# Mutating a nanobody against a molybdopterin synthase sulfur carrier subunit

The target, the molybdopterin synthase sulfur carrier subunit from Halieaceae: MIKVLFFGQVRELLGCDEKRIPFDSASADLDGLQAVLCADGGDAWREVLQQENMIRAVNQEVASGNPPLTDGDEVAFFPPVTGG

The starting binder, a 120-residue nanobody: QVQLVESGGGLVQPGGSLRLSCAASGFTFSYADMTWVRQAPGKGPEWIAVIFDTGTRIRTDSTKGRFTISRDNAKNTLYLQMTSLKPEDTALYYCAKGPEGKHYDDADYRGPGTQVTVSS

Folding the sequences together gives this model.
Amino acid sequence: MIKVLFFGQVRELLGCDEKRIPFDSASADLDGLQAVLCADGGDAWREVLQQENMIRAVNQEVASGNPPLTDGDEVAFFPPVTGG
Amino acid sequence: QVQLVESGGGLVQPGGSLRLSCAASGFTFSYADMTWVRQAPGKGPEWIAVIFDTGTRIRTDSTKGRFTISRDNAKNTLYLQMTSLKPEDTALYYCAKGPEGKHYDDADYRGPGTQVTVSS
Repeated sequence: MIKVLFFGQVRELLGCDEKRIPFDSASADLDGLQAVLCADGGDAWREVLQQENMIRAVNQEVASGNPPLTDGDEVAFFPPVTGG
Repeated sequence: QVQLVESGGGLVQPGGSLRLSCAASGFTFSYADMTWVRQAPGKGPEWIAVIFDTGTRIRTDSTKGRFTISRDNAKNTLYLQMTSLKPEDTALYYCAKGPEGKHYDDADYRGPGTQVTVSS
């Protein structure tokens, strides 16, 4: 299972603070996991999660690119955190 | 009225460590997401870590895992533990209320900062 956490405006817009996704070939990397979330949640989830500026983190560190995932990973989605 | 006051900065040699503190008042600290941001000379602000109301911590890769954010809700205090400091870490470090704080330079939502200077 992959534990998926949502924070800030993402949590509020989705009405969801946590979701668990089976670890399999569809969720074996960060882009794949995000696609599973969008397929499960439909248009409302795609509109929120597919924003270009979405922050994605794996195991408490901001991710760059499309890292692979492993079973038991924790993934987080939240809006941009900028100093300006 | 949000009030945040940072402390713990100073001059430190490369490879050294510092622990920054951010004393908070004027809001319910335990309900807030809290952020550390730094601003190097001649650069814009850069967030480096966030800790959410749930206690979950996320940090950027810019510090290469050398900095750890934490909070003590009983003391209304946010911390940043800095290790293996490098000259490029030289900056004004300030805390801010909220990851949706698109007002990190807004005095109402951030502290005045504490200077960290890493130099031999």

The site spans target strand residues F7, A57 and F78, the helix residue R11, a loop at Q60 to V62, and the C-terminal tail around V81. The binder's CDR2 meets the strands, helix and loop, CDR3 meets the tail, and framework W47 lies against target V62, F78 and V81.

Numbering is sequential along each chain and follows no antibody scheme. All structures and binding effects here are inferred by computation, not measured.

## Step 1: D106->L

How does D106->L rate as a change to binding? Beneficial, the prediction suggests. In CDR3, binder D106 has no lasting hold on the target, whereas leucine rests against target V81, T82 and G83. A nonpolar side chain plausibly suits this uncharged stretch of tail. The mutation enters the working design.

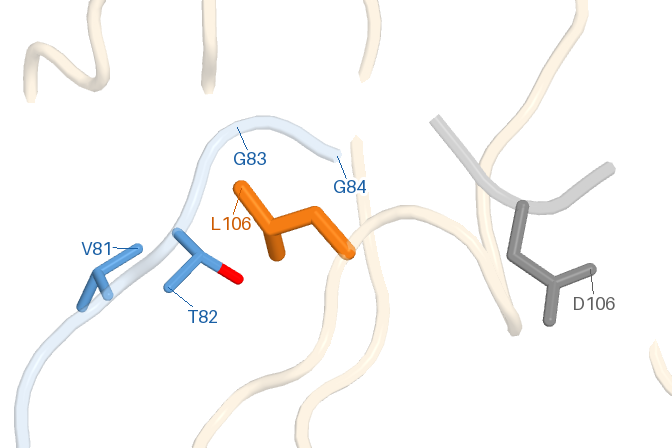
D106->L near target V81 to G84, with the old binder overlaid on the new pose, the old side chain gray, the new one orange and target residues blue. Here and below, any dashes link polar atoms that lie close in one sampled model; a bond that most other predictions lack is treated as absent in the text.

## Step 2: D53->P

Does D53->P disrupt association with the target? Yes, the predicted disruption is severe. Binder D53 in CDR2 forms a salt bridge with target R11, while proline finds no stable partner. A new contact between binder P99 and target V81 does not compensate. Losing the charge pair is a likely cause, though proline may also distort the loop. D53 stays.

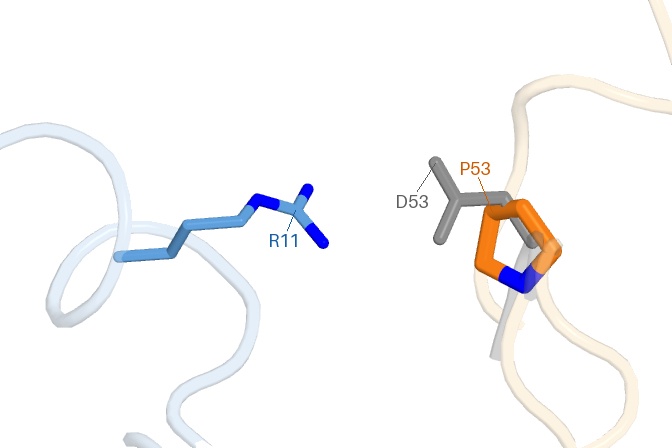
D53->P beside target R11.

## Step 3: I58->L

Is binding preserved, improved or reduced following I58->L? Greatly reduced, by prediction. Binder I58 in CDR2 nestles among target A57, Q60 and F78, and the leucine variant cannot be placed reliably on the target. Since the two side chains are similarly sized and nonpolar, the position of the branch may be what matters. The working design keeps I58.

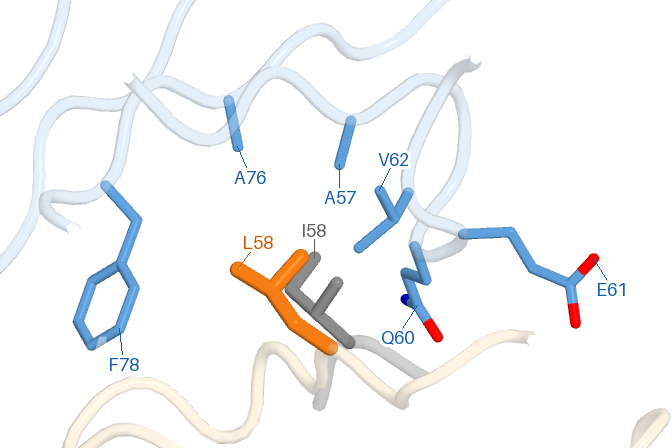
I58->L among target A57, Q60, E61, V62, A76 and F78.

## Step 4: G98->L

How should G98->L be rated for binding? As a predicted benefit. Binder G98 in CDR3 has no side chain and makes no consistent contact, but leucine reaches target V81. The gain probably comes from bringing these nonpolar groups together, although replacing glycine could also stiffen the loop. The working design now carries G98->L + D106->L.

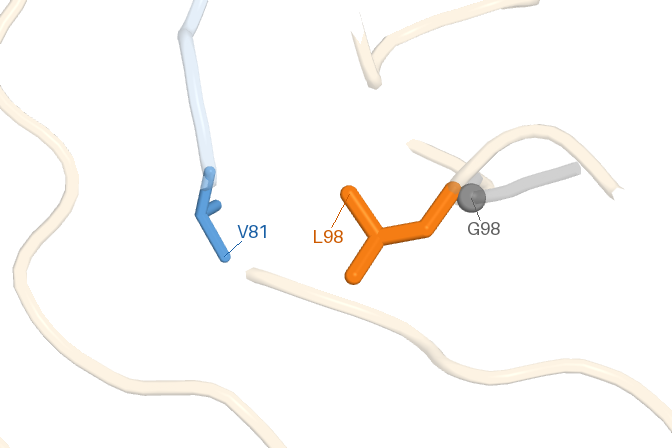
G98->L beside target V81.

## Step 5: T54->N

Does T54->N disturb the association? No, modelled association is essentially unaffected. Binder T54 in CDR2 only grazes target F7 and R11, while asparagine sits more fully against F7. That closer contact brings no clear advantage, suggesting that either small polar residue serves here. The working design retains T54.

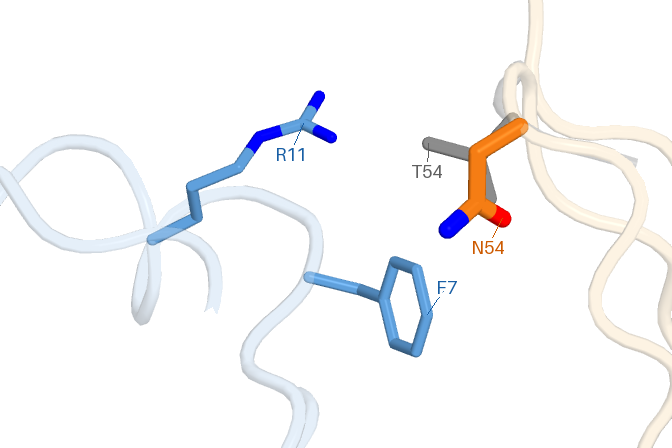
T54->N near target F7 and R11.

## Step 6: L106->D

Is binding maintained, strengthened or weakened after L106->D? Maintained, as computed. By this point binder L106 only brushes target V81 and T82, and aspartate just skims T82. Binder Y104 gains contact with target G8 and binder D105 makes a backbone hydrogen bond to target T82, while binder P45 leaves target G83.

This reverses step 1 at no evident cost, so the value of L106 seems to depend on whether L98 is present. The working design keeps both leucines.

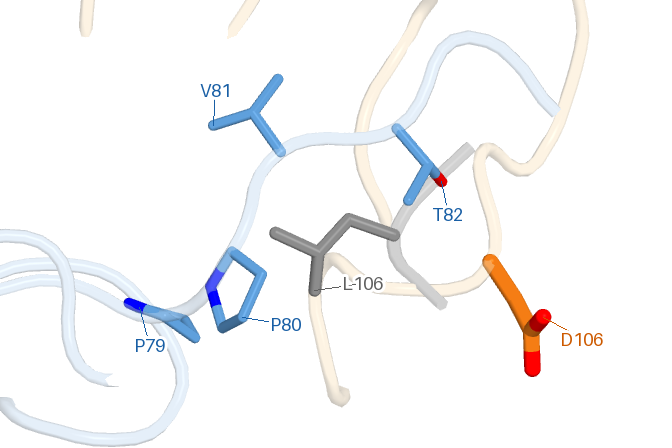
L106->D near target P79, P80, V81 and T82.

## Step 7: F52->Y

How does F52->Y rate as a modification? Very harmful to predicted binding. Binder F52 in CDR2 lies against the rings of target F7 and F78, but tyrosine keeps only F7. Binder V50 also loses target F78, and binder I58 trades target E61 for F7. The added hydroxyl may be hard to accommodate in this nonpolar cluster. F52 stays.

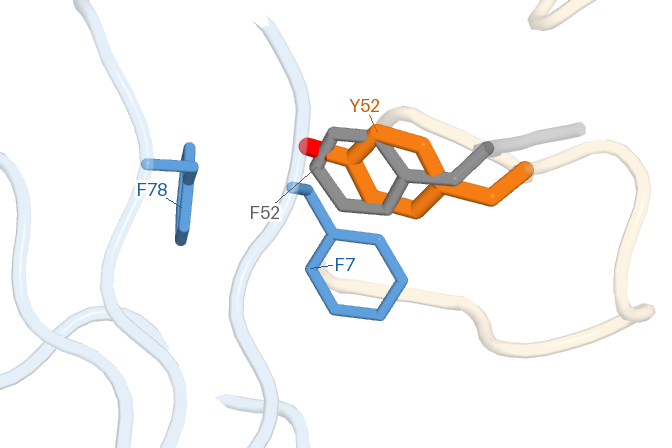
F52->Y beside target F7 and F78.

## Step 8: F52->I

Does F52->I interfere with association? Yes, it is expected to do so severely. Where binder F52 engages target F7 and F78, the isoleucine variant yields no dependable bound arrangement, so there are no new contacts to interpret. A shorter, branched side chain presumably cannot replace the flat ring. The working design is unchanged.

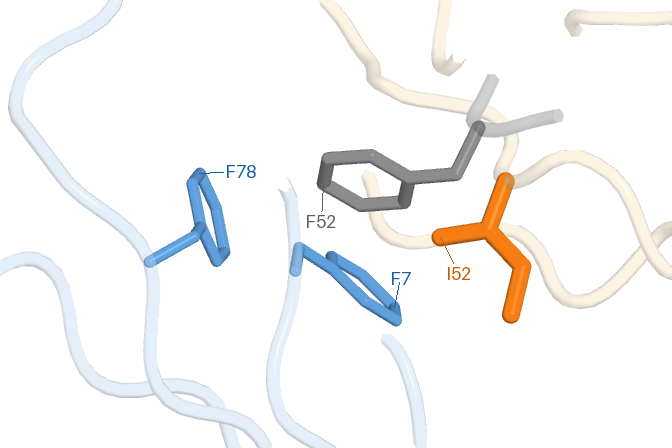
F52->I with target F7 and F78.

## Step 9: I58->D

Does I58->D preserve, improve or reduce binding? It sharply reduces predicted binding. Binder I58 contacts target A57, Q60, E61 and F78 in the working design, and with aspartate the binder's placement becomes uncertain. Burying a negative charge beside target F78 and the acidic E61 is probably costly. Together with step 3, this suggests a need for both nonpolar character and a particular shape. I58 stays.

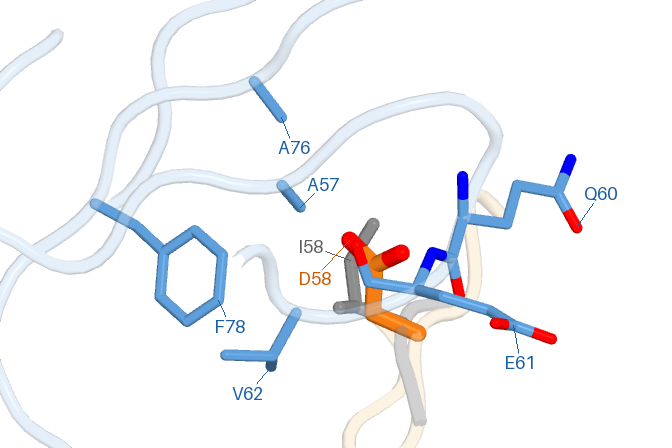
I58->D overlaid on the earlier design's pose, among target A57, Q60, E61, V62, A76 and F78.

## Step 10: L106->Y

How does L106->Y rate for binding? Beneficial, according to the prediction. Binder L106 makes only glancing contact with target V81 and T82. Tyrosine lies along V81, T82 and G83, and its backbone hydrogen-bonds to that of T82.

Nearby, binder Y104 gains contact with target G8 and F78, and binder D105 hydrogen-bonds to the backbone of target G84, although binder P45 loses target G83. The broad ring appears to help CDR3 settle along the tail. The working design becomes G98->L + D106->Y relative to the start.

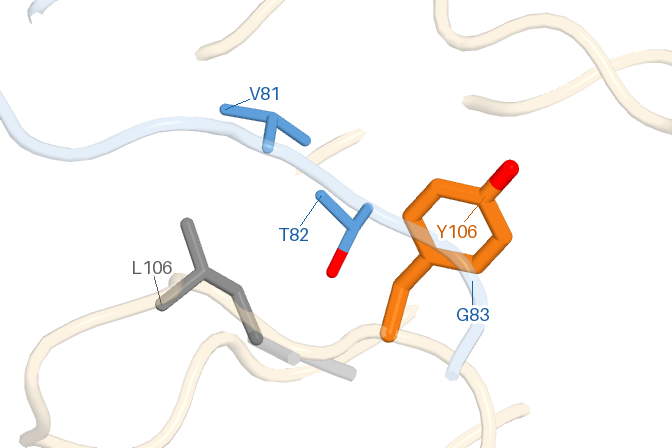
L106->Y beside target V81, T82 and G83, with the old binder overlaid on the new pose.

## Step 11: F52->H

Does F52->H disrupt the association? Yes, computed association suffers badly. Binder H52 keeps target F7 but gives up F78, instead touching L5 and D17 and hydrogen-bonding to D17 and the F6 backbone.

The binder shifts: its Y31 and D33 find new partners at target R11, F7 and G8, while its W47, T56 and H103 lose target I55, F7 and P80, respectively. The new polar bonds apparently cannot make up for the original nonpolar fit. F52 stays.

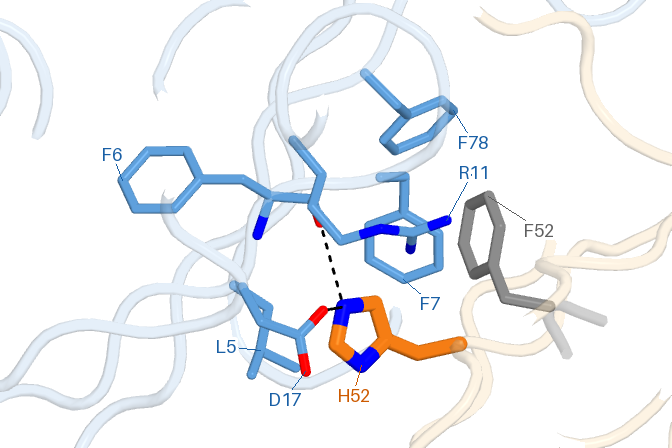
F52->H among target L5, F6, F7, R11, D17 and F78.

## Step 12: K102->S

Is binding preserved, improved or reduced with K102->S? Reduced, in the prediction. Binder K102 in CDR3 lightly touches target Q9, P79 and P80, and serine grazes only Q9. The binder repositions, bringing its T35 and L98 against target V81. Meanwhile binder W47 loses target I55, binder H103 loses target P80, and binder Y104 loses its hydrogen bond to target G8.

Lysine's own faint contacts do not explain the result, so it may act by supporting the loop's shape. K102 stays.

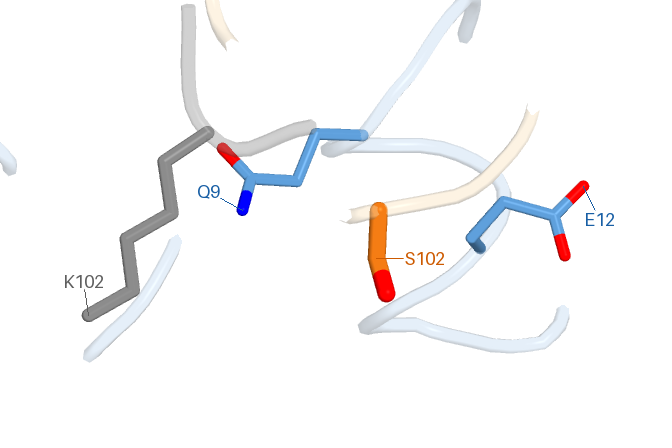
K102->S near target Q9 and E12, with the old binder overlaid on the new pose.

## Step 13: F52->W

How should F52->W be rated? As harmful to modelled binding. Like binder F52, tryptophan touches target F7 and F78. However, binder V50 loses target F78, and binder W47 loses target I55 while gaining a hydrogen bond to the target V81 backbone. The larger ring may displace its neighbours, and keeping both aromatic partners may explain why it costs less than tyrosine, isoleucine or histidine. F52 stays.

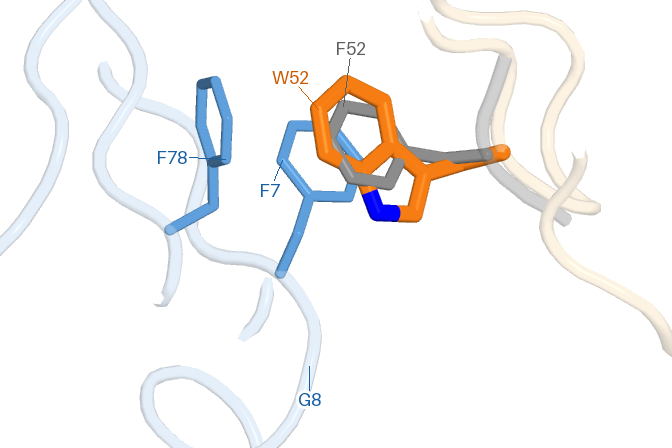
F52->W near target F7, G8 and F78.

## Step 14: T56->Y

Does T56->Y upset association with the target? No, predicted association is about the same. Binder T56 in CDR2 touches target F7. Tyrosine keeps that contact, reaches target L5 and Q60, and hydrogen-bonds to target E74. The contacts alone do not explain why this wider reach brings no gain. The working design keeps T56.

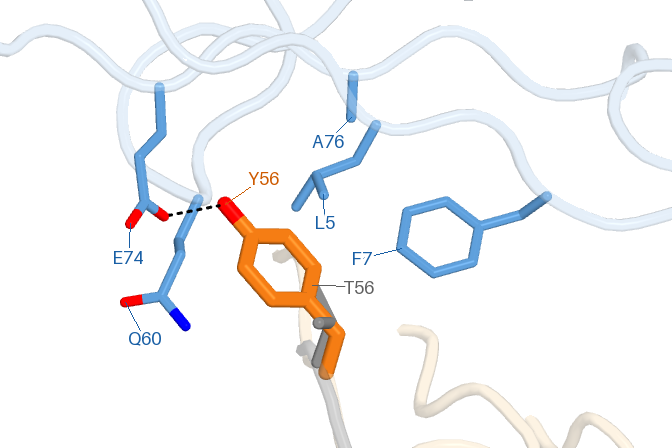
T56->Y among target L5, F7, Q60, E74 and A76.

## Step 15: Y106->N

Is binding maintained, strengthened or weakened by Y106->N? Weakened, as modelled. Binder Y106 lines target V81 to G83 and pairs with the T82 backbone, whereas asparagine holds no persistent contact. Binder Y104 also loses target F78 and its backbone bond to P80, and binder D105 releases target G84.

New contacts from binder T35 and L98 to target V81 do not offset this. The result supports the idea that the ring organizes this stretch of CDR3, and Y106 stays.

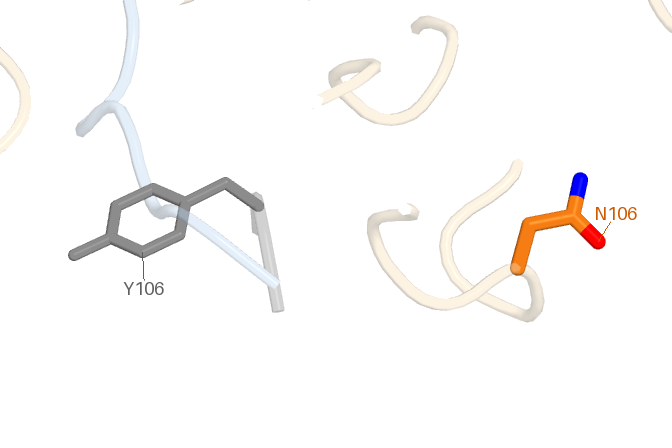
Y106->N with the old binder overlaid on the new pose and no target residue near enough to draw.

## Step 16: Y104->A

How does Y104->A rate as a change to binding? Highly harmful, the computation indicates. Binder Y104 rests against target G8, F78, P79 and V81, hydrogen-bonds to the G8 backbone, and pairs its own backbone with those of P80 and T82. Alanine sustains none of this.

Binder H103, D105 and Y106 also lose contacts with the tail, even as binder T35, V50 and L98 close in on target V81. Tyrosine therefore seems to anchor the loop, and the working design keeps it.

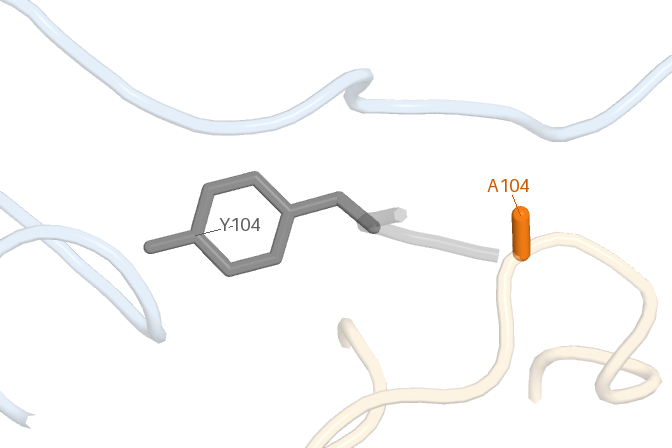
Y104->A with the old binder overlaid on the new pose and no target residue within drawing range.

## Step 17: F52->I

Does F52->I disrupt association with Y106 now present? Yes, the predicted loss is again large. Binder F52 bridges target F7 and F78, while isoleucine, as in step 8, leaves the bound position unresolved. The closer fit along the tail apparently cannot replace this aromatic contact. F52 stays.

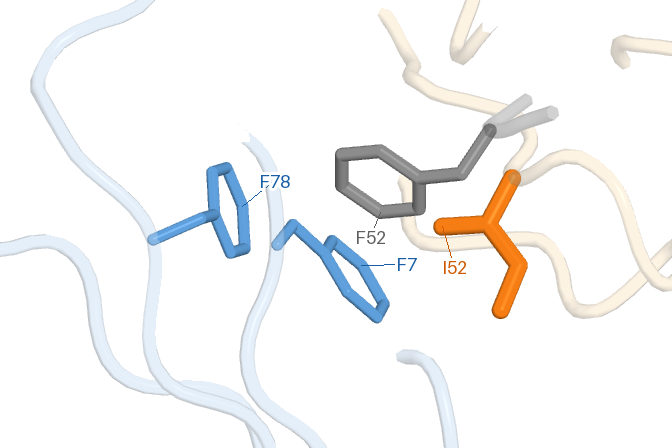
F52->I next to target F7 and F78.

## The resulting design

The best design overall comes from step 10 and carries G98->L + D106->Y: QVQLVESGGGLVQPGGSLRLSCAASGFTFSYADMTWVRQAPGKGPEWIAVIFDTGTRIRTDSTKGRFTISRDNAKNTLYLQMTSLKPEDTALYYCAKLPEGKHYDYADYRGPGTQVTVSS

Its predicted binding is far better than that of the start, and its interface is modelled with confidence.

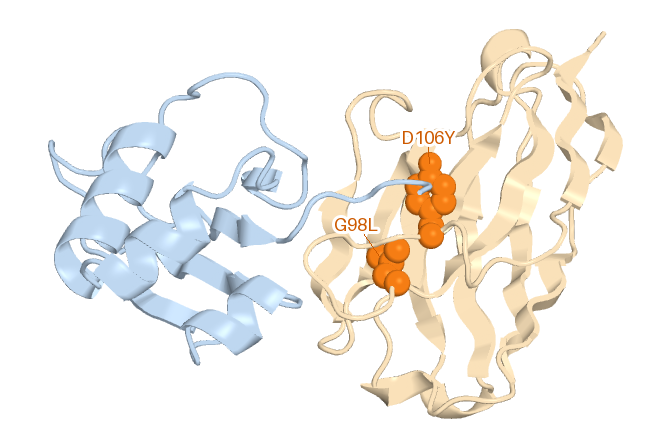
The whole final complex, with the target pale blue, the binder pale orange and the side chains from G98->L + D106->Y as orange spheres.

## What this target wants from a binder

Over the target's strands, the predictions favor closely fitted nonpolar side chains. Binder position 52 prefers phenylalanine against target F7 and F78, and position 58 prefers isoleucine beside target A57 and F78. Binder D53 supplies a negative partner for target R11, although only proline is compared with it. Binder W47 and V50 add nonpolar contact, and binder R59 pairs with the target loop's backbone and E61, but no step tests these three.

Along the target's tail, the predictions favor tyrosines at binder positions 104 and 106, combining broad ring contact with backbone hydrogen bonds. Leucine at 98 helps when introduced, though its contact with target V81 does not persist in the final model. Binder D61 and E100 sit near like charges at target E61 and E12, respectively, with untested consequences.

Binder positions 54 and 56 accept asparagine and tyrosine, respectively, without predicted gain, so extra contact alone is a poor guide. In the binder, the predictions argue against a larger, more polar or nonaromatic residue at 52, altered branching or negative charge at 58, proline at 53, serine at 102, and small replacements for the tyrosines at 104 and 106.